An aspartate sits in a loop just beyond the end of a short helix in the target, a bacterial HEPN domain-containing protein. Its carboxylate can accept hydrogen bonds, and the surface around it mixes leucines and prolines with charged and polar side chains. The binder is a nanobody, with three variable loops (CDR1, CDR2 and CDR3) on a conserved framework.

Target sequence: MPRNAEGYYLEWLKKAEEDALSIEAILKEKGAPSTGCFLSQQMAEKYLKGLLVFHEQSFPKVHDLLQLESLLLDPEPGVGKLHQDLNFLNRYYIETRYPGDYAEFSWNECHEAYQSACRVKEFVLSKIPPH

Starting nanobody: QVQLVESGGGLVQAGGSLRLSCAASGFTISKTASGWYRQAPGKEREFVAAISSSGSSTYYADSVKGRFTISRDNAKNTVYLQMNSLKPEDTAVYYCAVVGASDADNGYFERYWGQGTQVTVSS

Computed backbone of the complex, before any changes:
């Protein structure tokens, strides 16, 4: 297969890790917990899309993590184990993205969101061989 | 239109067994993965089990592994959940789910849910 096609999923994983680094900086330096929650949803989204690309499966432009879970259920039925994490994270993506569209989030909630995103990362990486 | 009808729920003593059925219409169950989920009062819906489109792979939540078995009968367009050694913590509404195209022209897929069937396990 062409090198570009084989490596495309790695670009999604790289972008997801950039979100993880930003979340860790927010947690360490006491940034904004709402931003940490949003980036945790983005991190999970990018990891799931990377896994879809790894399976050579197309997907529409969506931010709904439960849609991505549904698309992955056939190639990776074990993704169902993430359902609660994905449902929890899904609330942090808001279509309008206006300041008044969501409530202020606690640091505890931000930590939990990141833990959920890390579980998504661990699942995805368990299905993709080391590169 | 996709319709899923669950049946087989009820009241059972701890240690007992139930078999849930999910009959699908408007969709061929063998075309995608099928799953069972459950929701206890005041809790979020959680994964229970899934079976791949080929039927060759099954997956279970840790809390039910070894006690529950997902299976499928393609001729009846039906997915099953055999629940053995039931515990009070298994009490929930059980939903089956399948995935189908909701907008094939744009590549959108949705998980379709049944109405649910109540399982109550008494001590």
């Amino acid at each position: 297969m062409p090198r570009n096609a084989e490596g495309y999923y790695l670009e999604w994983l790289k972008k997801a890790e950039e979100d993880a680094l930003s979340i860790e900086a927010i947690l360490k330096e006491k940034g904004a917990p709402s931003t940490g929650c949003f980036l945790s949803q983005q991190m999970a989204e990018k990891y799931l899309k990377g896994l879809l690309v790894f399976h050579e499966q197309s997907f529409p432009k969506v931010h709904d993590l439960l849609q991505l879970e549904s698309l992955l259920l056939d190639p990776e039925p074990g993704v169902g184990k993430l359902h609660q994490d994905l449902n929890f994270l899904n609330r942090y993506y808001i279509e309008t993205r206006y300041p008044g569209d969501y409530a202020e989030f606690s640091w505890n909630e931000c930590h939990e969101a990141y833990q959920s995103a890390c579980r998504v990362k661990e699942f995805v990486l368990s299905k993709i061989p080391p590169h | 239109q996709v319709q899923l009808v669950e049946s087989g729920g009820g009241l059972v003593q701890a240690g007992g067994s139930l078999r849930l059925s999910c009959a699908a219409s408007g969709f061929t169950i063998s075309k995608t993965a099928s799953g069972w989920y459950r929701q206890a009062p005041g809790k979020e819906r959680e994964f229970v089990a899934a079976i791949s489109s080929s039927g060759s792979s099954t997956y279970y939540a840790d809390s039910v592994k070894g006690r529950f078995t997902i299976s499928r009968d393609n001729a009846k367009n039906t997915v099953y959940l055999q629940m053995n050694s039931l515990k009070p913590e298994d009490t929930a509404v059980y939903y089956c789910a399948v995935v189908g195209a909701s907008d094939a022209d744009n590549g959108y897929f949705e998980r379709y849910w049944g109405q649910g069937t109540q399982v109550t396990v008494s001590s």

Numbering is sequential along each chain and follows no antibody scheme. Nothing here is measured in a laboratory: the structures are predicted, and each effect is judged by the predicting model's score for the interface.

In the starting model, the binder's Ser53 hydrogen-bonds to that aspartate, target Asp74, while binder Ala33 rests against target Leu73 and Asp74. CDR3 stretches across the target from Pro60 to His83. The framework takes part too, with binder Tyr37 and Trp113 against target His83, and binder Phe47 against target Gly80 and Lys81. Each trial mutates the running best, initially this starting nanobody, and is compared with it.

Trial 1, p.Tyr59Lys + p.Asn106Tyr + p.Tyr108Arg, is inferior by the score. Beforehand, Tyr59 in CDR2 covers target Pro77 and Gly78. In CDR3, Tyr108 lies against target Pro60 and Val62, and Asn106 grazes Pro60. The variant cannot be placed with confidence. Swapping two rings for positive charges may suit these largely nonpolar patches poorly, but no single mutation can be blamed.

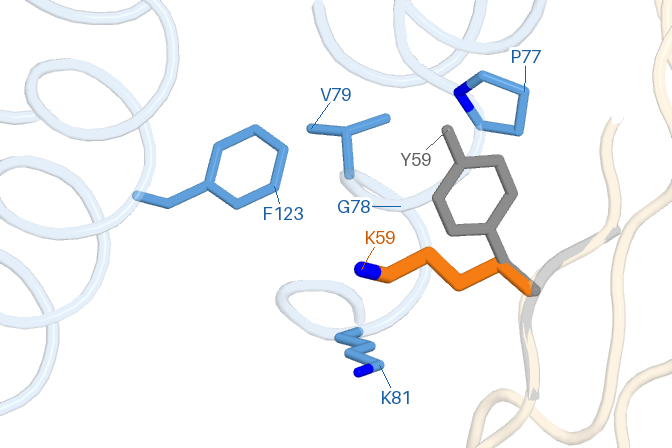
The p.Tyr59Lys site, overlaid on the earlier pose near target Pro77, Gly78 and Lys81, with the old side chain gray, the new one orange and target residues blue. In every panel, a dashed line is a polar contact in that particular model; a bond that most other predictions lack is treated as absent in the text.

In trial 2, p.Ser52Leu is predicted to be damaging. The small CDR2 serine only brushes target Asp74 and Pro77, and with leucine the model finds no reliable binding arrangement. A branched hydrocarbon is plausibly a poor neighbour for a carboxylate, since it displaces water and offers no hydrogen bond in return.

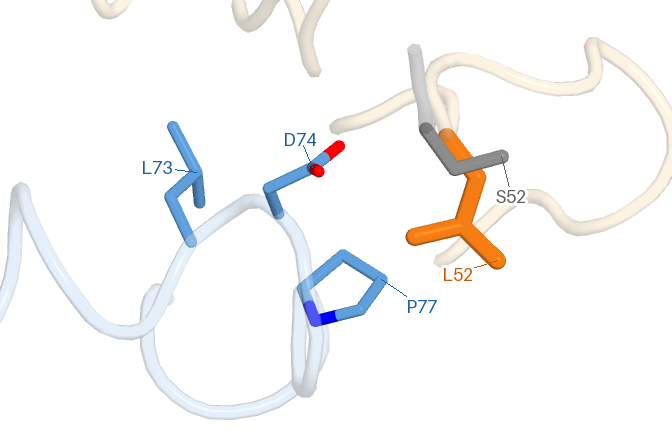
The p.Ser52Leu site with target Leu73, Asp74 and Pro77.

Trial 3 introduces p.Phe109Trp, which is predicted to be tolerated. Both rings lie against target Leu71, although the backbone hydrogen bond from this CDR3 position to target Gln67 drops out. The leucine appears to accept either aromatic partner. A tie does not replace the running best, so phenylalanine stays.

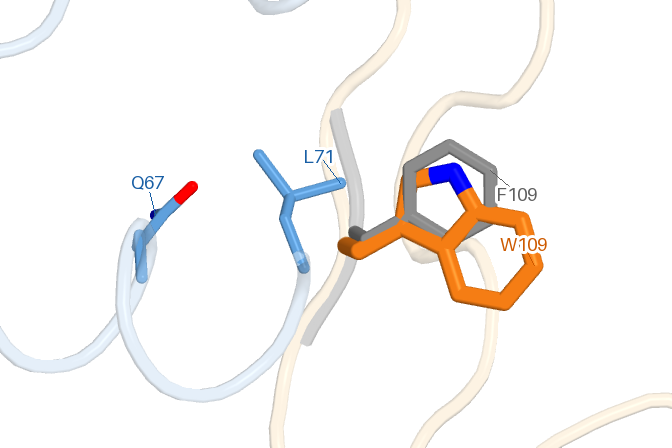
The p.Phe109Trp site with target Gln67 and Leu71.

With p.Ser53Gly, trial 4 is inferior by the score. This CDR2 serine hydrogen-bonds to target Asp74 through both backbone and side chain, and the glycine variant has no dependable placement. Glycine removes the hydroxyl and makes the backbone more flexible, so it probably undermines both bonds at once.

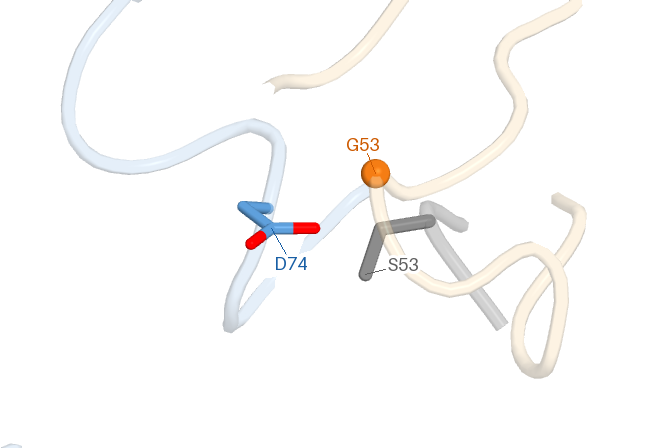
The p.Ser53Gly site with target Asp74.

Trial 5, p.Tyr108Trp, leaves the score essentially level. Tyrosine touches target Pro60 and Val62, whereas tryptophan keeps Val62 and exchanges Pro60 for Gln67. The larger ring seems to shift the contact without improving it, and the starting nanobody remains the running best.

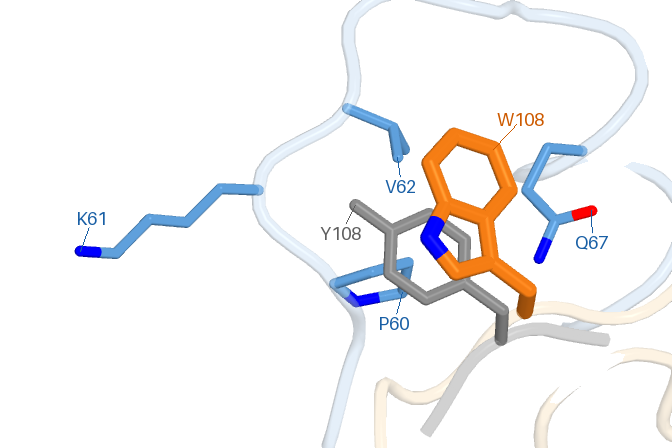
The p.Tyr108Trp site with target Pro60, Lys61, Val62 and Gln67.

The mutation in trial 6, p.Ser52Asn, is predicted to be advantageous. Where serine makes only glancing contact, asparagine settles against target Asp74, and binder Tyr59 gains a hydrogen bond to target Lys81. Asparagine is close to leucine in size, so the contrast with trial 2 suggests that polarity matters beside the carboxylate, even though the model shows no hydrogen bond from Asn52 itself. This variant becomes the running best.

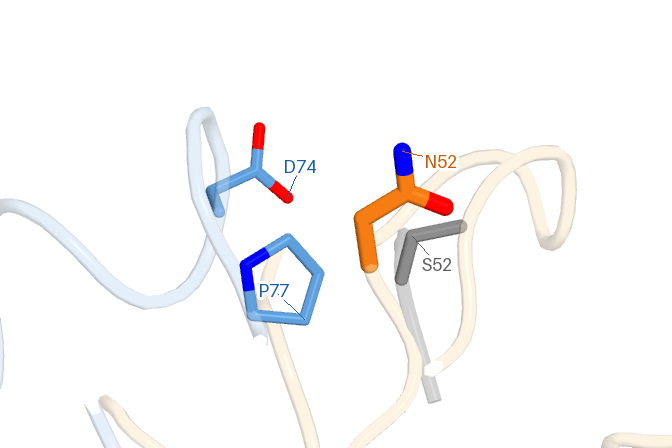
The p.Ser52Asn site with target Asp74 and Pro77.

Trial 7 combines p.Lys31Thr + p.Phe109Tyr + p.Arg111Leu and is far superior by the score. Position 31 in CDR1 has no stable target contact before or after. Tyr109 keeps the ring against target Leu71 and makes a backbone hydrogen bond to target Gln67.

The largest change in contacts is at CDR3 position 111. Arginine forms a salt bridge with target Glu69 and hydrogen bonds with target Ser70 and His83. Leucine instead leans against target Leu73 and bonds to Ser70 through its backbone. An exposed salt bridge competes with water and can be worth less than buried nonpolar surface, which may explain the gain, but this trial cannot divide the credit. All three mutations carry forward.

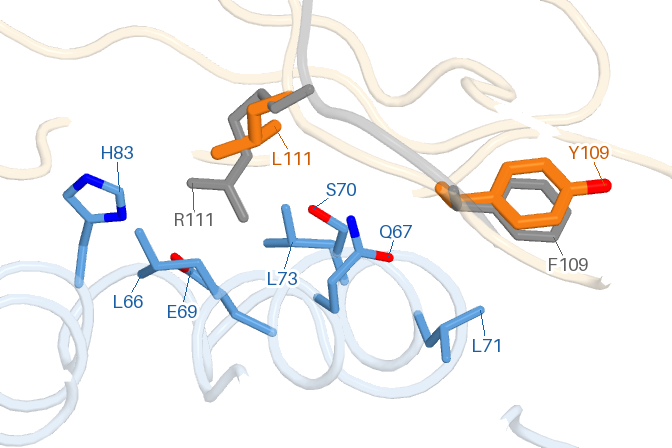
The p.Arg111Leu and p.Phe109Tyr sites with target Gln67, Glu69, Ser70, Leu71, Leu73 and His83.

In trial 8, p.Val99Asp + p.Glu110Gln + p.Leu111Pro is predicted to be severely damaging. In the running best, CDR3 residues Val99 and Leu111 both contact target Ser70 and Leu73, while Glu110 skims target Gln67 and Ser70. The variant yields no trustworthy complex. Aspartate brings charge to a nonpolar contact, and proline restricts the backbone and lacks an amide hydrogen to donate. Either could be costly, but their effects are not separated.

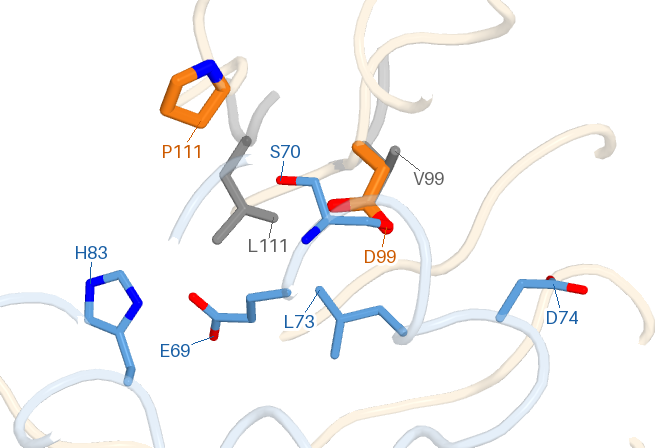
The p.Leu111Pro and p.Val99Asp sites, overlaid on the earlier pose, with target Glu69, Ser70, Leu73 and Asp74.

Trial 9, p.Ala33Ser + p.Tyr59Phe + p.Tyr108Trp, is far inferior by the score. Ser33 in CDR1 stays against target Leu73 and adds hydrogen bonds to the backbone and side chain of target Asp74. Phe59 keeps the tyrosine's neighbours but loses its hydrogen bond to target Lys81, and Trp108 touches the same residues as Tyr108. Elsewhere, binder Arg45 loses a backbone hydrogen bond to target Gln84. These contacts do not readily explain so large a drop, and new hydrogen bonds evidently guarantee nothing.

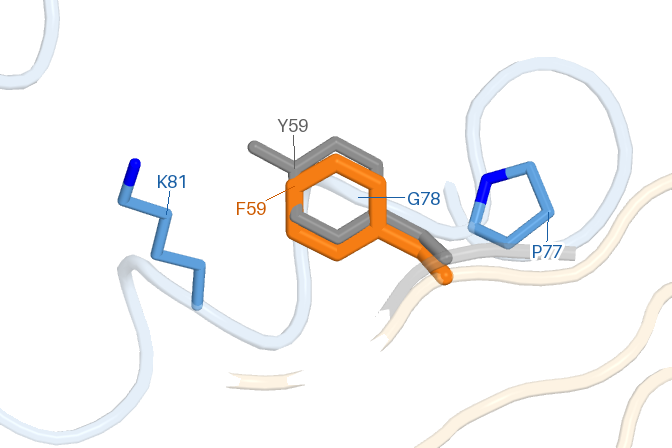
The p.Tyr59Phe site with target Pro77, Gly78 and Lys81.

Trial 10 makes the single mutation p.Leu111Glu, and the predicted damage is large. The leucine's contact with target Leu73 and its backbone bond to target Ser70 disappear, and the new carboxylate lies close to target Glu69. Binder Val99 also loses touch with Leu73. Charge repulsion and lost nonpolar contact are the likely causes, consistent with this position accommodating both arginine and leucine.

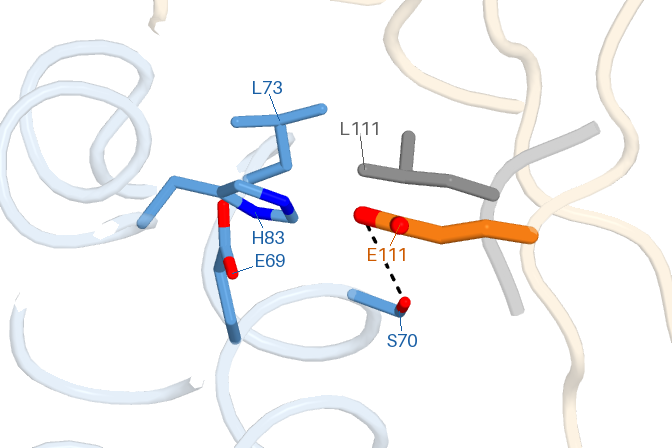
The p.Leu111Glu site with target Glu69, Ser70, Leu73 and His83.

In trial 11, p.Val99Ala is predicted to be tolerated. Alanine still reaches target Ser70 and Leu73, while the rest of CDR3 readjusts. Binder Tyr109 and Glu110 gain backbone hydrogen bonds to Ser70, and Tyr109 loses the one to target Gln67. Binder Leu111 now rests against Ser70, giving up its backbone bond and its Leu73 contact. Gains and losses apparently cancel, and valine is retained.

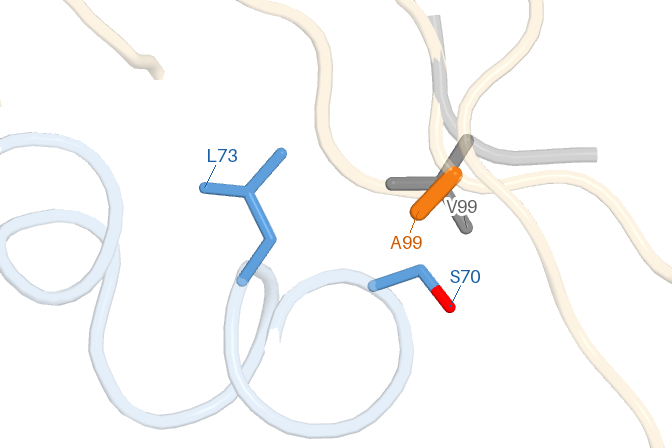
The p.Val99Ala site with target Ser70 and Leu73.

With p.Tyr59Ala, trial 12 is superior by the score. Tyrosine spans target Pro77, Gly78 and Lys81 and hydrogen-bonds to the lysine, whereas alanine touches only Pro77. Across the interface, binder Tyr108 gains a hydrogen bond to the backbone of target Lys61. Removing the ring may let the nanobody seat itself better, though the contacts do not establish this. The bond to Lys81 proves dispensable, and Ala59 joins the running best.

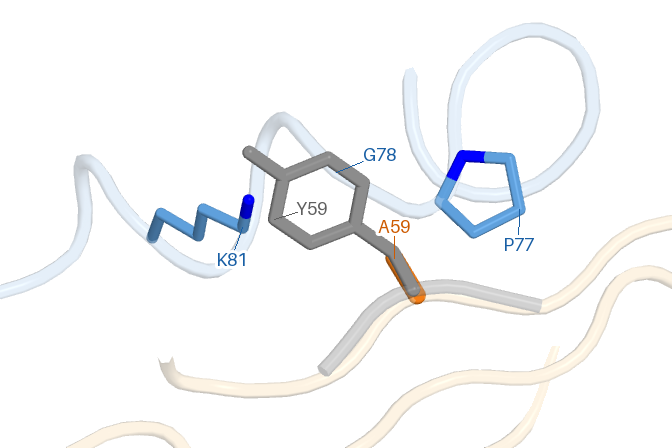
The p.Tyr59Ala site with target Pro77, Gly78 and Lys81.

Trial 13, p.Ala33Gly, is predicted to be damaging. The alanine methyl fits against target Leu73 and Asp74, which glycine hardly reaches. Binder Tyr108 loses its bond to target Lys61, and binder Leu111 trades its backbone bond to target Ser70 for simple contact. The methyl probably fills a small space that glycine leaves empty, and added flexibility may contribute.

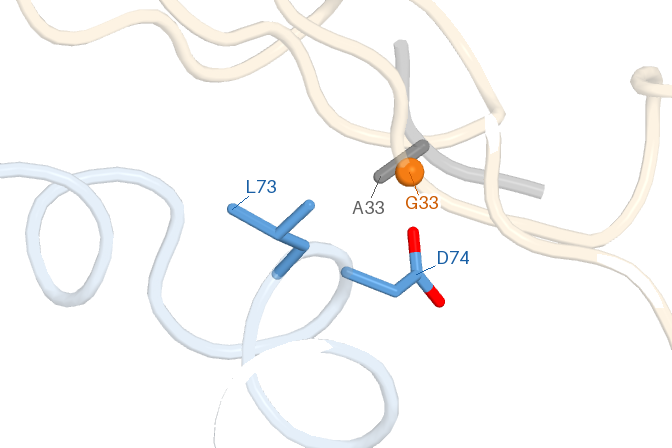
The p.Ala33Gly site with target Leu73 and Asp74.

In trial 14, p.Asn52Tyr falls far below the running best by the score. Asparagine sits snugly against target Asp74, but with tyrosine the model cannot settle on a complex. The ring is probably too bulky despite its hydroxyl. Together, serine, leucine, asparagine and tyrosine suggest that this position needs a side chain both compact and polar.

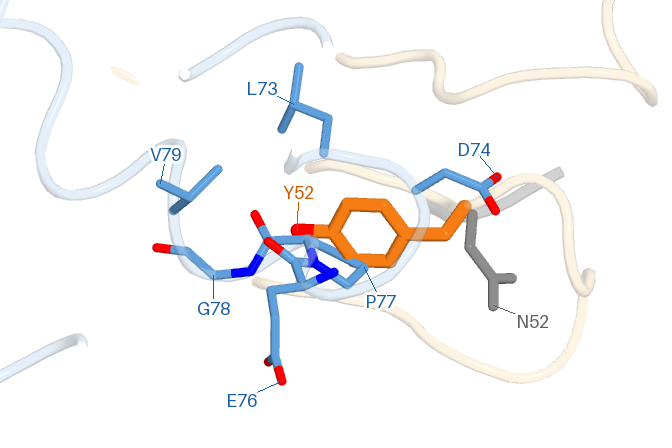
The p.Asn52Tyr site, overlaid on the earlier pose, with target Leu73, Asp74, Glu76 and Pro77.

Trial 15, p.Gly107Ile, makes no appreciable difference to the score. The CDR3 glycine passes lightly by target Pro60 and Leu71. Isoleucine makes fuller contact with Pro60, while binder Tyr108 loses its hydrogen bond to target Lys61. There appears to be room for a side chain here, but no net reward, so glycine stays.

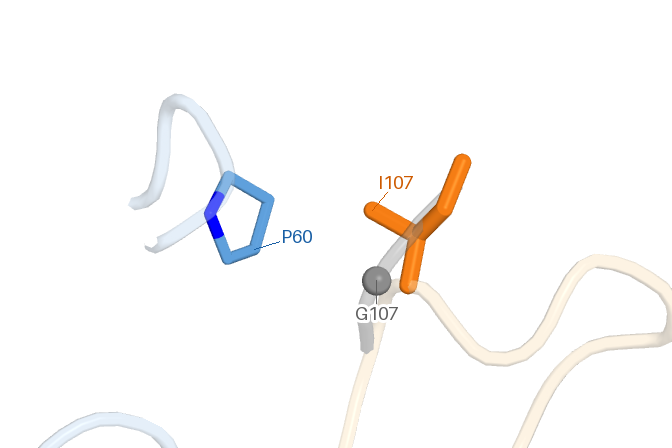
The p.Gly107Ile site with target Pro60.

For p.Ile51Leu, in trial 16, the prediction is tolerance. The CDR2 isoleucine scarcely meets target Pro77, and leucine has no lasting target contact, as expected of a peripheral position. Binder Tyr108 again loses its bond to target Lys61 at no evident cost, so that bond alone is unlikely to explain trials 12 and 13. The running best is unchanged.

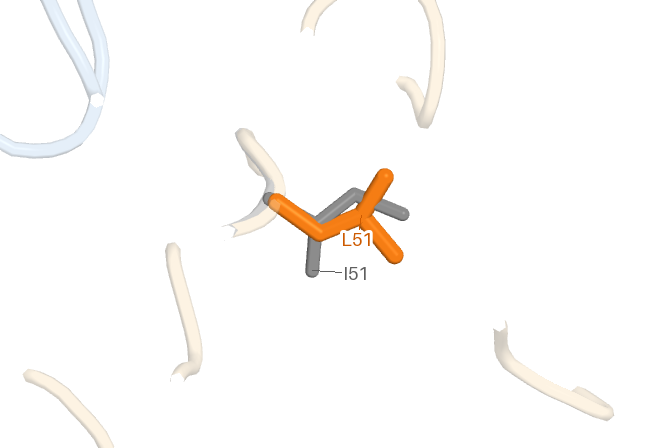
The p.Ile51Leu site, with no target residue close enough to be drawn.

Trial 17, p.Tyr109Phe, restores the original residue and is predicted to be tolerated. Either ring lies against target Leu71, and here the phenylalanine also makes the backbone hydrogen bond to target Gln67. The hydroxyl seems unimportant, and tyrosine is kept. By inference, the gain in trial 7 owes most to p.Arg111Leu, although p.Lys31Thr is never tested alone.

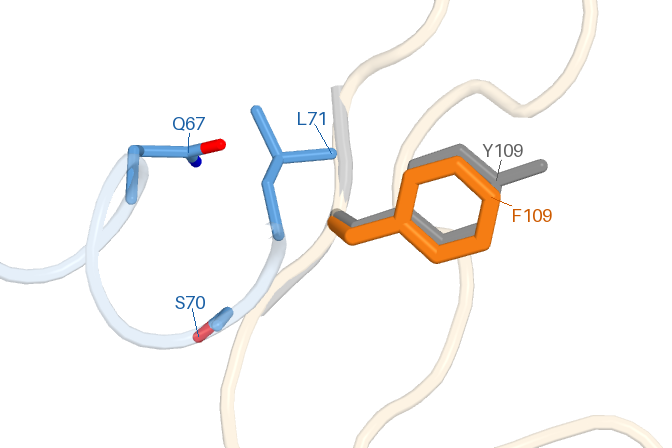
The p.Tyr109Phe site with target Gln67, Ser70 and Leu71.

The best design overall is that of trial 12, carrying p.Lys31Thr + p.Ser52Asn + p.Tyr59Ala + p.Phe109Tyr + p.Arg111Leu. It is far superior to the start by the score, and its interface is predicted with confidence, although real binding remains untested.

Final nanobody: QVQLVESGGGLVQAGGSLRLSCAASGFTISTTASGWYRQAPGKEREFVAAINSSGSSTAYADSVKGRFTISRDNAKNTVYLQMNSLKPEDTAVYYCAVVGASDADNGYYELYWGQGTQVTVSS

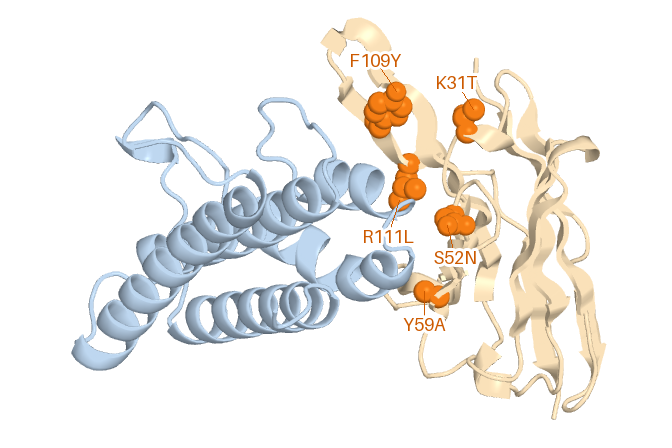
The whole final complex, with the target pale blue, the binder pale orange and the side chains that differ from the start as orange spheres.

The predictions favor a binder that surrounds target Asp74 with compact polar residues, Asn52 and the hydrogen-bonding Ser53, and covers target Leu73 with nonpolar ones: Ala33, valine or alanine at 99, and Leu111. They favor alanine over tyrosine at binder position 59, facing target Pro77. Aromatic rings serve at 108, against target Pro60 and Val62, and at 109, against target Leu71, where the choice of ring matters little. Framework Tyr37, Arg45, Phe47 and Trp113 complete the modelled interface at target Glu69 and from Gly80 to Gln84, though none is varied here.

The predictions disfavor glycine at binder positions 33 and 53, a greasy or bulky side chain at 52, and a negative charge at 111, beside target Glu69. Across this site, they reward a close match of size and polarity more consistently than extra hydrogen bonds.